# Editing a minibinder against a Janthinobacterium CheB/CheR fusion protein

The target is the Janthinobacterium CheB/CheR fusion protein (two-component system, chemotaxis family), or possibly one domain of it.

Target sequence: MGRRCFLYTAVFADARKYTDMSQTIENQSTERRQGGDTTAPPRKLNLLVVDDNQEVGESLAMLLETFGHNVVVVRNWQMAVEQVKQCVPDAVYLDIEMPGISGIEIGRRLRNNPDTANAVLVAVTGHSLPMYMDDALTVGFRHFLVKPVRMEDLATTVQSVLAG

Starting binder sequence: PLTREERERAERYKRAIREVYRRRFRALLRFLREAQGISEEQADYRMSQFLAVVDELLEGLPPNPSPDDKDEFKREVSRRVAEILRQ

Structure prediction before any mutation:
Amino acid sequence: MGRRCFLYTAVFADARKYTDMSQTIENQSTERRQGGDTTAPPRKLNLLVVDDNQEVGESLAMLLETFGHNVVVVRNWQMAVEQVKQCVPDAVYLDIEMPGISGIEIGRRLRNNPDTANAVLVAVTGHSLPMYMDDALTVGFRHFLVKPVRMEDLATTVQSVLAG
Amino acid sequence: PLTREERERAERYKRAIREVYRRRFRALLRFLREAQGISEEQADYRMSQFLAVVDELLEGLPPNPSPDDKDEFKREVSRRVAEILRQ
């Protein structure tokens, strides 16, 4: 059963904020689009990035998009929950060190949700954190990336997701 | 054909799109400098290349772009960023 995925068009929505435009140019675009389901070129993934730092999240997204994949960035758990309802991701890149709920706990909740139980979990951390490693492995995180994230390490995670 | 008002709104919209991409690519270059150690000179060159690409793509963007137009624009930007970063 294929789920419909909606692409977030943040660039164009952000541009409207700067132009002080009414609805004249916005037309019928509701920012929701089908994408990444059954007819795309092979191996187009739906990726979710969860990071409260806007520049980091957008930078990761821009890099992941250069690998040819659909990427959505959200800044907290509540937004992640809403995004998952609209599009079940193939992989989630989780900032471990967000304020409030930890990325480990977000990962646990995603693993416990049948819709997202098979999504690949990728941890992103500001430091090498050995004390989180056991918990993260128990939750089922497949990859651990240390900020600042190297492009080759990110590419490796994408290839891992593509392979299953 | 577009009225003068509509043309002016479309041009303001395109300038705003350019600024959003400039801001985002600048953040990406800072991210990459920390991760990969590219020089400030390399980053400046990549920024100028990127802005030239965005200007080129904006010339081809219709004044009232459809969702499909927007998706193609974003996809082409991503392809060109990949090219710039490989240099």

All structures and binding outcomes here are computational estimates, and none has been measured.

## Step 1: A27Y

After A27Y, the binder is predicted to hold the target more tightly than the starting design does. Ala27, on the binder's first helix, reaches only target Glu55. Tyrosine lies across target Gln54, Glu55 and Glu58, and backbone hydrogen bonds now link binder positions 27 and 28 to target Ser59. The ring probably covers helix surface that a methyl group leaves exposed. This design becomes the current lead.

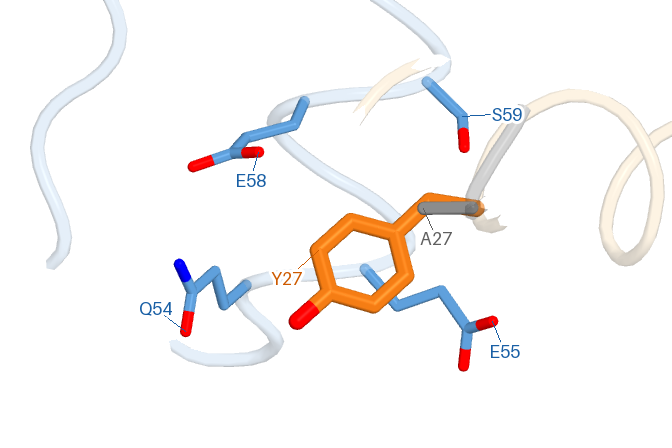
A27Y, with the old side chain in gray, the new one in orange, and target Gln54, Glu55, Glu58 and Ser59 in blue. Throughout, dashed lines are the polar contacts of just the one model drawn; the description keeps to bonds found in a majority of the models.

## Step 2: A35S and K70E

The binder bearing A35S and K70E performs like the current lead in the predictions. Serine keeps alanine's contact with target Pro148. On the binder's third helix, position 70 stays against target Phe12 while trading a salt bridge to target Glu26 for one to Arg16. Either charge finds a partner, which may explain the tolerance. Neither edit is kept.

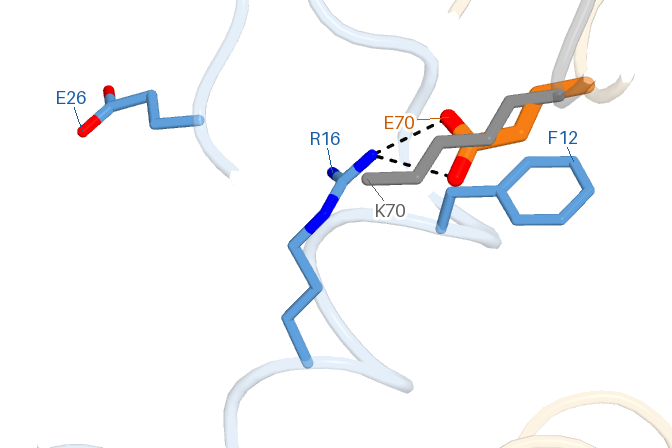
K70E beside target Phe12, Arg16 and Glu26.

## Step 3: A35W

A35W is predicted to be detrimental to binding relative to the current lead. Tryptophan rests on target Pro148 just as alanine does. Binder Ala82 gains contact with target Thr66, but binder Phe31 loses target Leu60, and binder Arg23 loses its salt bridge to target Glu58. The bulky indole may nudge the first helix out of position, and Ala35 stays.

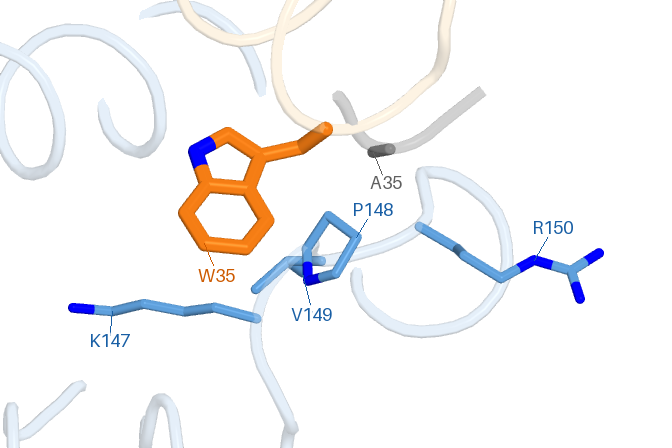
A35W with target Lys147, Pro148, Val149 and Arg150.

## Step 4: E41A

After E41A, the binder is expected to hold on about as tightly as the current lead. Position 41, on its second helix, makes no lasting target contact with either side chain, so removing the charge probably matters little to the interface. The edit is set aside.

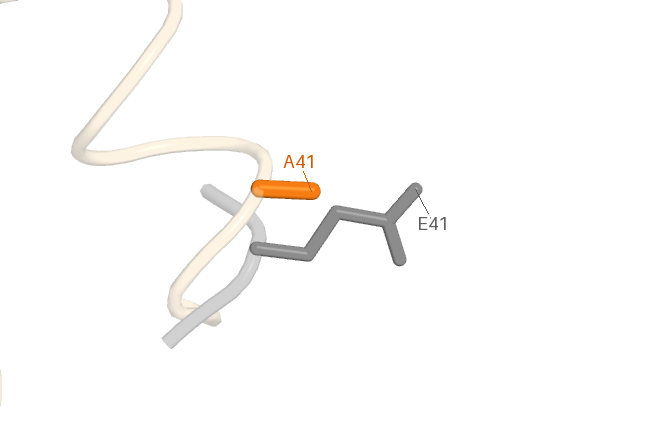
E41A, with no target residue near enough to be drawn.

## Step 5: I17L and Y27R

The binder bearing I17L and Y27R is predicted to underperform the current lead by a wide margin. Leu17, on the first helix, keeps target Phe12 and Ala15 and adds Val11. Arg27 retains target Glu55 and the backbone bond to Ser59 but gives up Gln54 and Glu58, forming no salt bridge despite the acidic surroundings. Binder Arg23 also loses its bridges to target Asp14 and Glu58, and binder Leu28 its hydrogen bond to target Ser59. Losing the flat ring is a plausible cause, though neither edit is tested alone. Both are dropped.

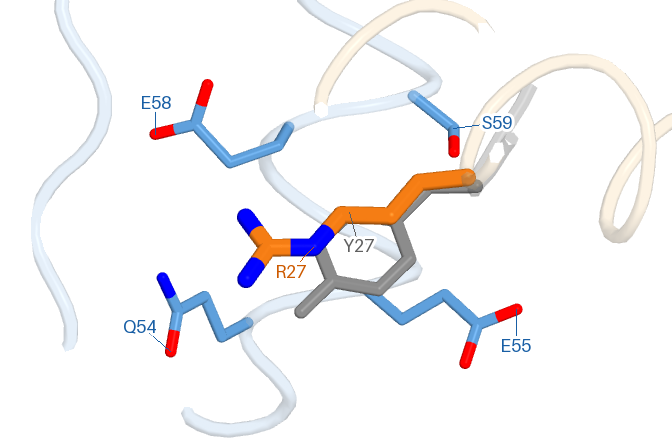
Y27R beside target Gln54, Glu55, Glu58 and Ser59.

## Step 6: F31V

F31V is expected to be highly detrimental to binding compared with the current lead. Phe31, on the binder's first helix, sits against target Ser59, Leu60, Leu63 and Val149, a mostly hydrophobic patch where a helix meets a loop. Valine keeps only Ser59 and appears too short to reach the nonpolar residues. The bridge from binder Arg23 to target Glu58 goes too. The edit is discarded.

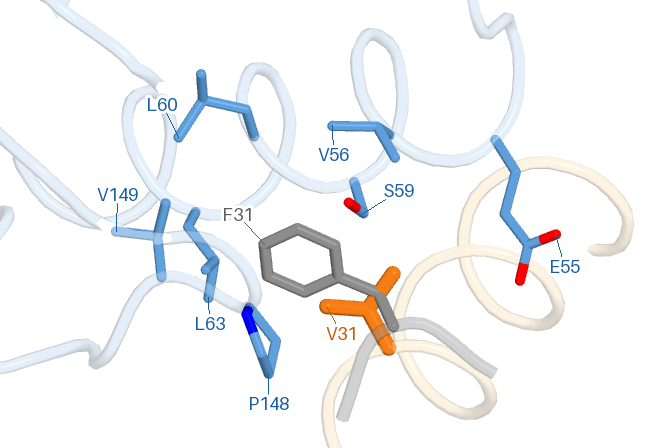
F31V among target residues including Ser59, Leu60, Leu63 and Val149.

## Step 7: F31Y and Q36E

After F31Y and Q36E, the modelled binder grips the target more tightly than the current lead does. Tyr31 lets go of target Leu60 but keeps a ring against Ser59, Leu63 and Val149, and adds a hydrogen bond to the Val149 backbone.

At the end of the same binder helix, Gln36 only grazes target Met151 and Glu152. Glu36 settles against target Arg150 and Met151, pairing with the arginine's charge and hydrogen bonding to the methionine's backbone. Binder Leu32 also reaches Met151. Both edits plausibly help fasten the helix to this target loop, and their shares cannot be separated. They join A27Y in the current lead.

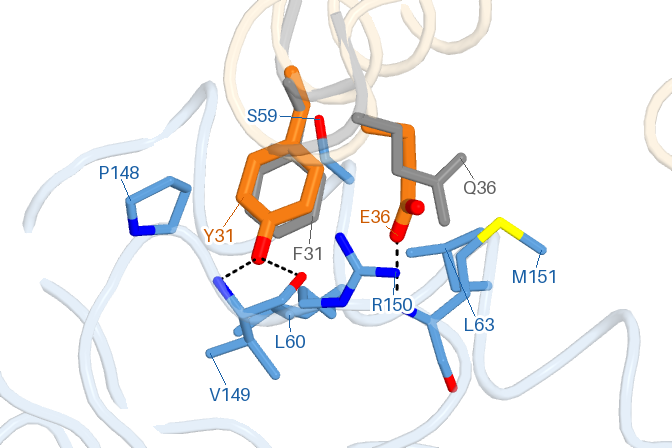
F31Y and Q36E with target residues including Ser59, Leu63, Val149, Arg150 and Met151.

## Step 8: R23K and A35I

The binder bearing R23K and A35I falls short of the current lead in computed binding. Arg23, on the first helix, bridges target Asp14 and Glu58, whereas lysine, lacking the broad guanidinium group, merely brushes target Gln54. Ile35 still meets target Pro148, but neighbouring binder Glu36 loses its bridge to target Arg150 and its hold on Met151. Either disruption could account for the result, and neither edit is retained.

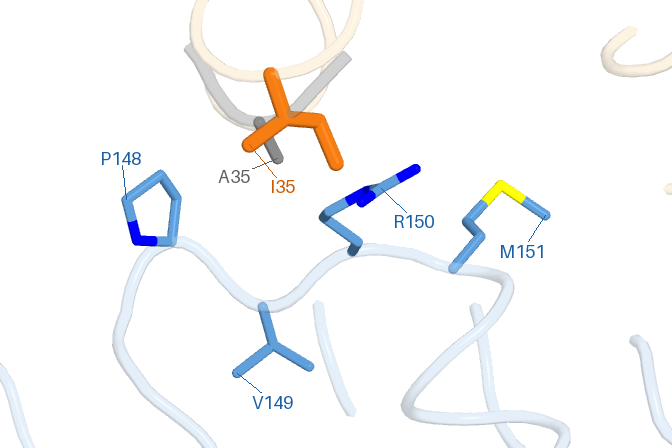
A35I beside target Pro148, Val149, Arg150 and Met151.

## Step 9: S78A

S78A is predicted to be neutral for binding relative to the current lead. At this third-helix position, serine and alanine both lie against target Glu65, suggesting that the hydroxyl adds little. The binder keeps Ser78.

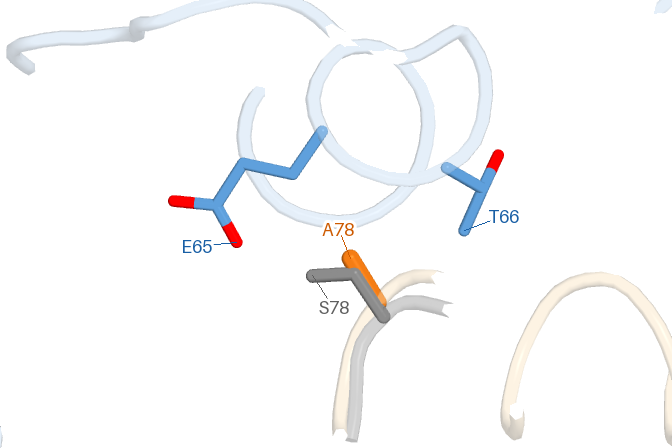
S78A next to target Glu65 and Thr66.

## Step 10: K70E

After K70E alone, the predicted hold is about as tight as the current lead's. Glutamate preserves lysine's contact with target Phe12 and adds a salt bridge to target Arg16. Binder Tyr13 gains target Met21, while binder Ala16 and Ile17 lose target Tyr18 and Ala15, respectively. These shifts may cancel, or the bridge may barely repay the cost of shedding water. Lys70 stays.

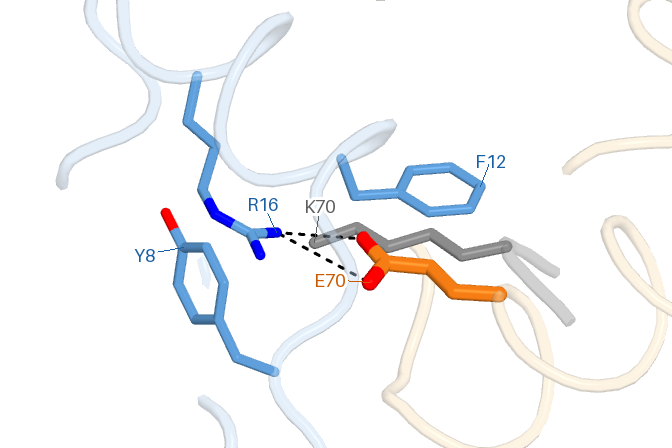
K70E with target Tyr8, Phe12 and Arg16.

## Step 11: A35S and P67L

The binder bearing A35S and P67L is expected to match the current lead. Ser35 keeps target Pro148 and gains a backbone hydrogen bond to target Arg150. At the start of the binder's third helix, Leu67 reaches target Tyr8 and Thr30, where proline has no stable partner. Binder Tyr31 trades target Leu63 for Leu60. The added contacts bring no evident benefit, and both edits are left behind.

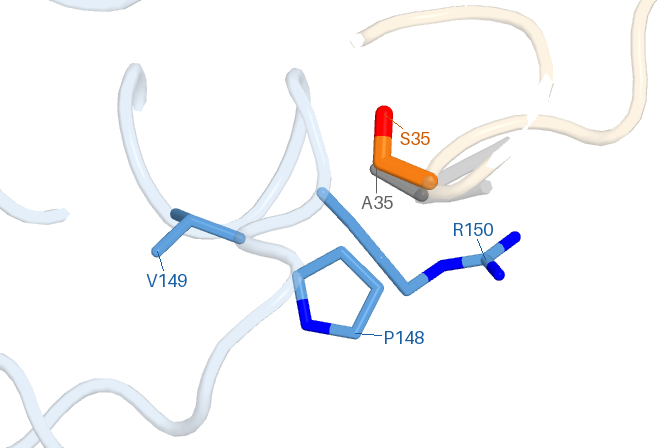
A35S beside target Pro148, Val149 and Arg150.

## Step 12: E34A

E34A is computed to be neutral for binding against the current lead. Alanine touches target Pro148 just as glutamate does, so this first-helix contact probably needs only the atoms nearest the backbone. The edit is not carried forward.

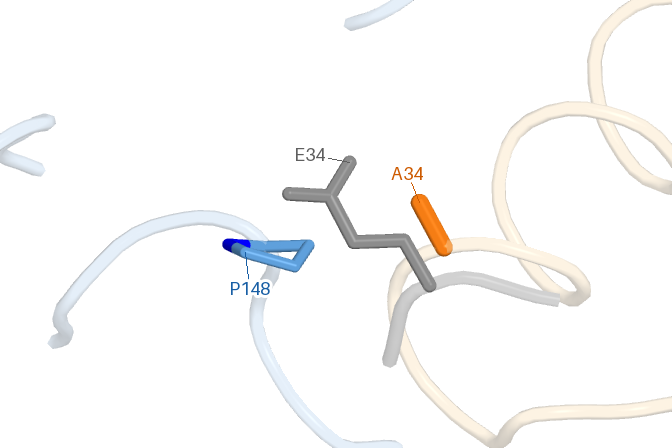
E34A next to target Pro148.

## Step 13: P67L and K70E

After P67L and K70E, the binder is predicted to hold on about as firmly as the current lead. Leu67 replaces an unengaged proline but only skims target Arg16 and Gln23. Glu70 again keeps target Phe12 and bridges to Arg16. The first-helix shifts of step 10 recur, and binder Val20 also loses target Asp14, so contacts seem to be redistributed without net gain. Neither edit is adopted.

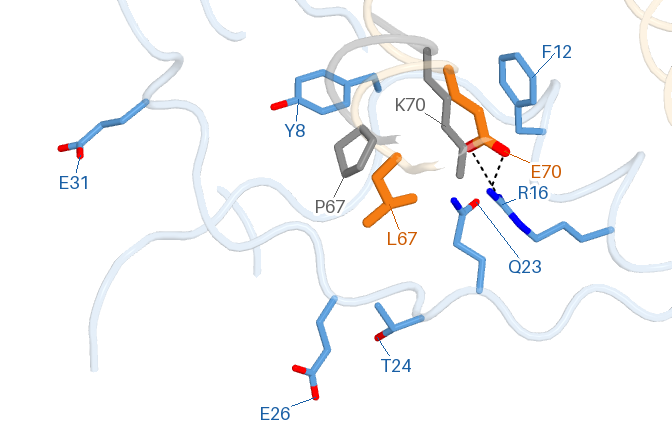
K70E and P67L with target residues including Phe12, Arg16 and Gln23.

## Step 14: P67L

The binder bearing only P67L is level with the current lead in predicted binding. Neither residue makes a persistent target contact here. Leucine's partners vary between designs, which suggests it has no defined pocket. The binder keeps Pro67.

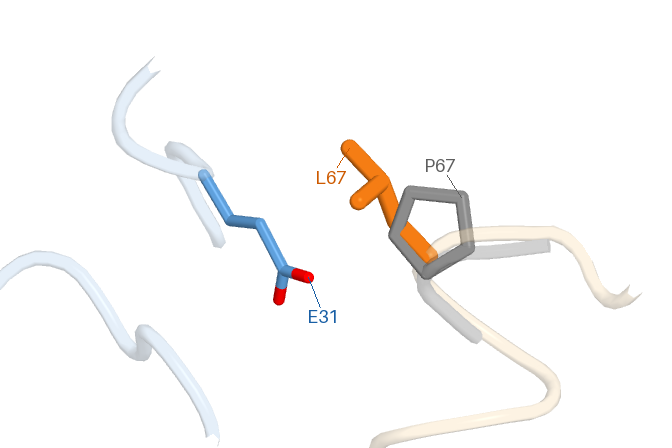
P67L with target Glu31.

## Step 15: Y31I

Y31I is predicted to be severely detrimental to binding relative to the current lead. Tyrosine's packing and its hydrogen bond to target Val149 give way to glancing contacts with target Ser59, Pro148 and Val149. Further along the helix, binder Arg23 loses its bridges to target Asp14 and Glu58, and although binder Arg24 picks up those residues, that apparently cannot compensate. As with valine, a branched hydrophobic side chain seems a poor substitute for a ring's reach and shape. Tyr31 stays.

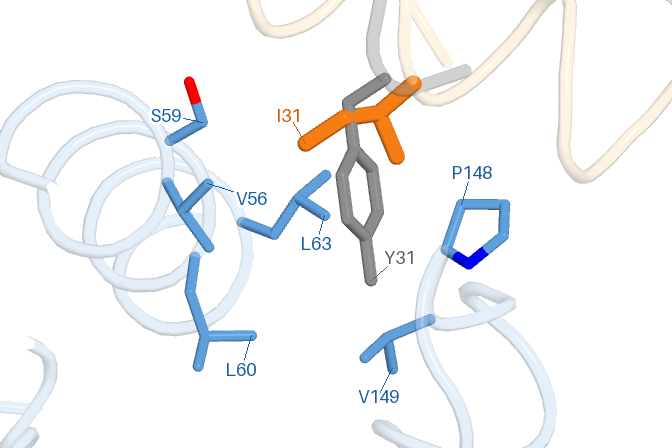
Y31I among target residues including Ser59, Leu63, Pro148 and Val149.

## Step 16: A82G

After A82G, the computed grip is much the same as the current lead's. Both residues, late in the binder's third helix, make only faint contact with target Thr66. Binder Glu36 loses its salt bridge to target Arg150 at no apparent cost, hinting that this bridge alone does not explain step 7. The edit is not kept.

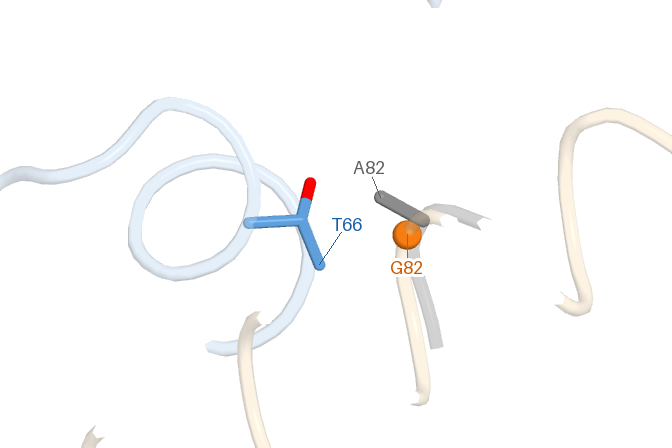
A82G near target Thr66.

## Step 17: R24K

The binder bearing R24K is predicted to perform like the current lead. Arg24, on the first helix, lies against target Val11 and Met62 and bridges to Glu65. Lysine keeps Val11, leaves Met62 and pairs with target Glu58 instead. With several acidic partners nearby, either cation seems to serve. Arg24 remains.

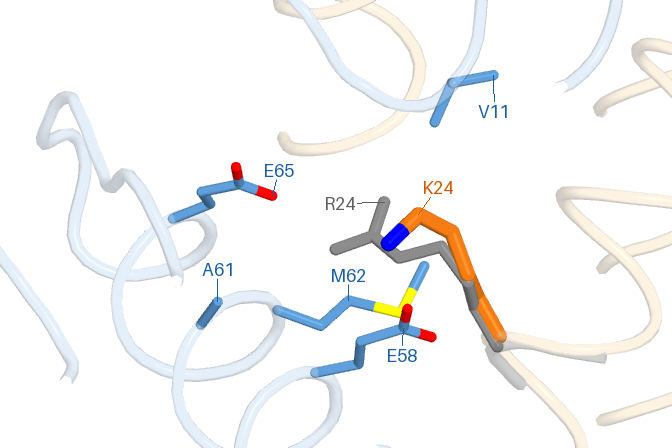
R24K with target Val11, Glu58, Ala61, Met62 and Glu65.

## Step 18: R30K and P67L

Together, R30K and P67L are expected to be neutral for binding relative to the current lead. Lys30 preserves arginine's salt bridge from the first helix to target Glu55, probably because a simple positive charge suffices. Leu67 offers little more than proline, just brushing target Thr30. Neither edit is taken up.

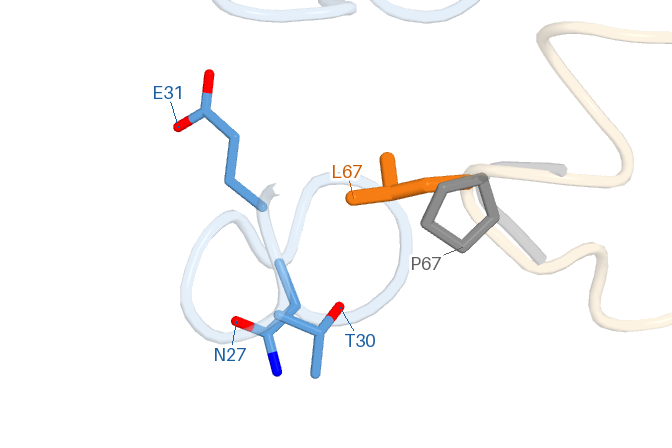
P67L with target Asn27, Thr30 and Glu31.

## The final design: A27Y, F31Y and Q36E

The best design overall is the one from step 7. It is predicted to bind far better than the start, and its interface is modelled with confidence.

Final sequence: PLTREERERAERYKRAIREVYRRRFRYLLRYLREAEGISEEQADYRMSQFLAVVDELLEGLPPNPSPDDKDEFKREVSRRVAEILRQ

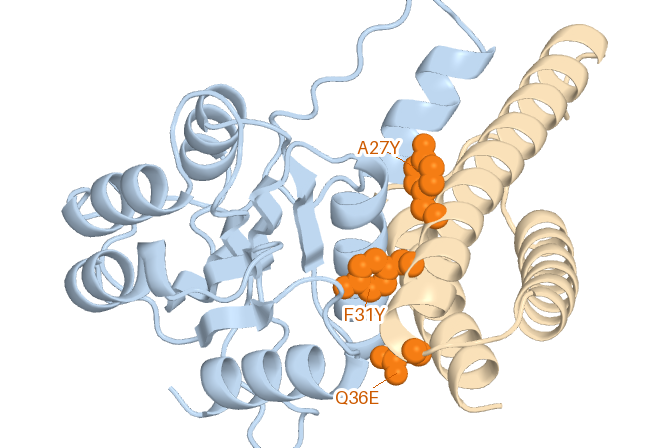
The whole final complex, with the target in pale blue, the binder in pale orange, and the A27Y, F31Y and Q36E side chains as orange spheres.

## What this target wants from a binder

The predictions favor an interface carried by the binder's first helix. Tyrosine suits position 27, covering target Gln54, Glu55 and Glu58. Position 31 calls for an aromatic ring against target Leu63 and Val149, and does best here as tyrosine alongside binder Glu36, with both hydrogen bonding to the target loop's backbone.

Binder Arg23 looks worth preserving opposite target Asp14 and Glu58. Its bridge to Glu58 disappears in every variant predicted to bind worse, although Arg23 is never edited alone. Binder positions 24 and 30 accept arginine or lysine, while position 35 appears to need something small, such as alanine or serine. The edits tried at binder positions 34, 41, 67, 70, 78 and 82 make little predicted difference, even when they add contacts.

In the binder, the predictions argue most strongly against valine or isoleucine at 31 and the I17L and Y27R pair, and they also disfavor tryptophan at 35 and the combination of R23K with A35I.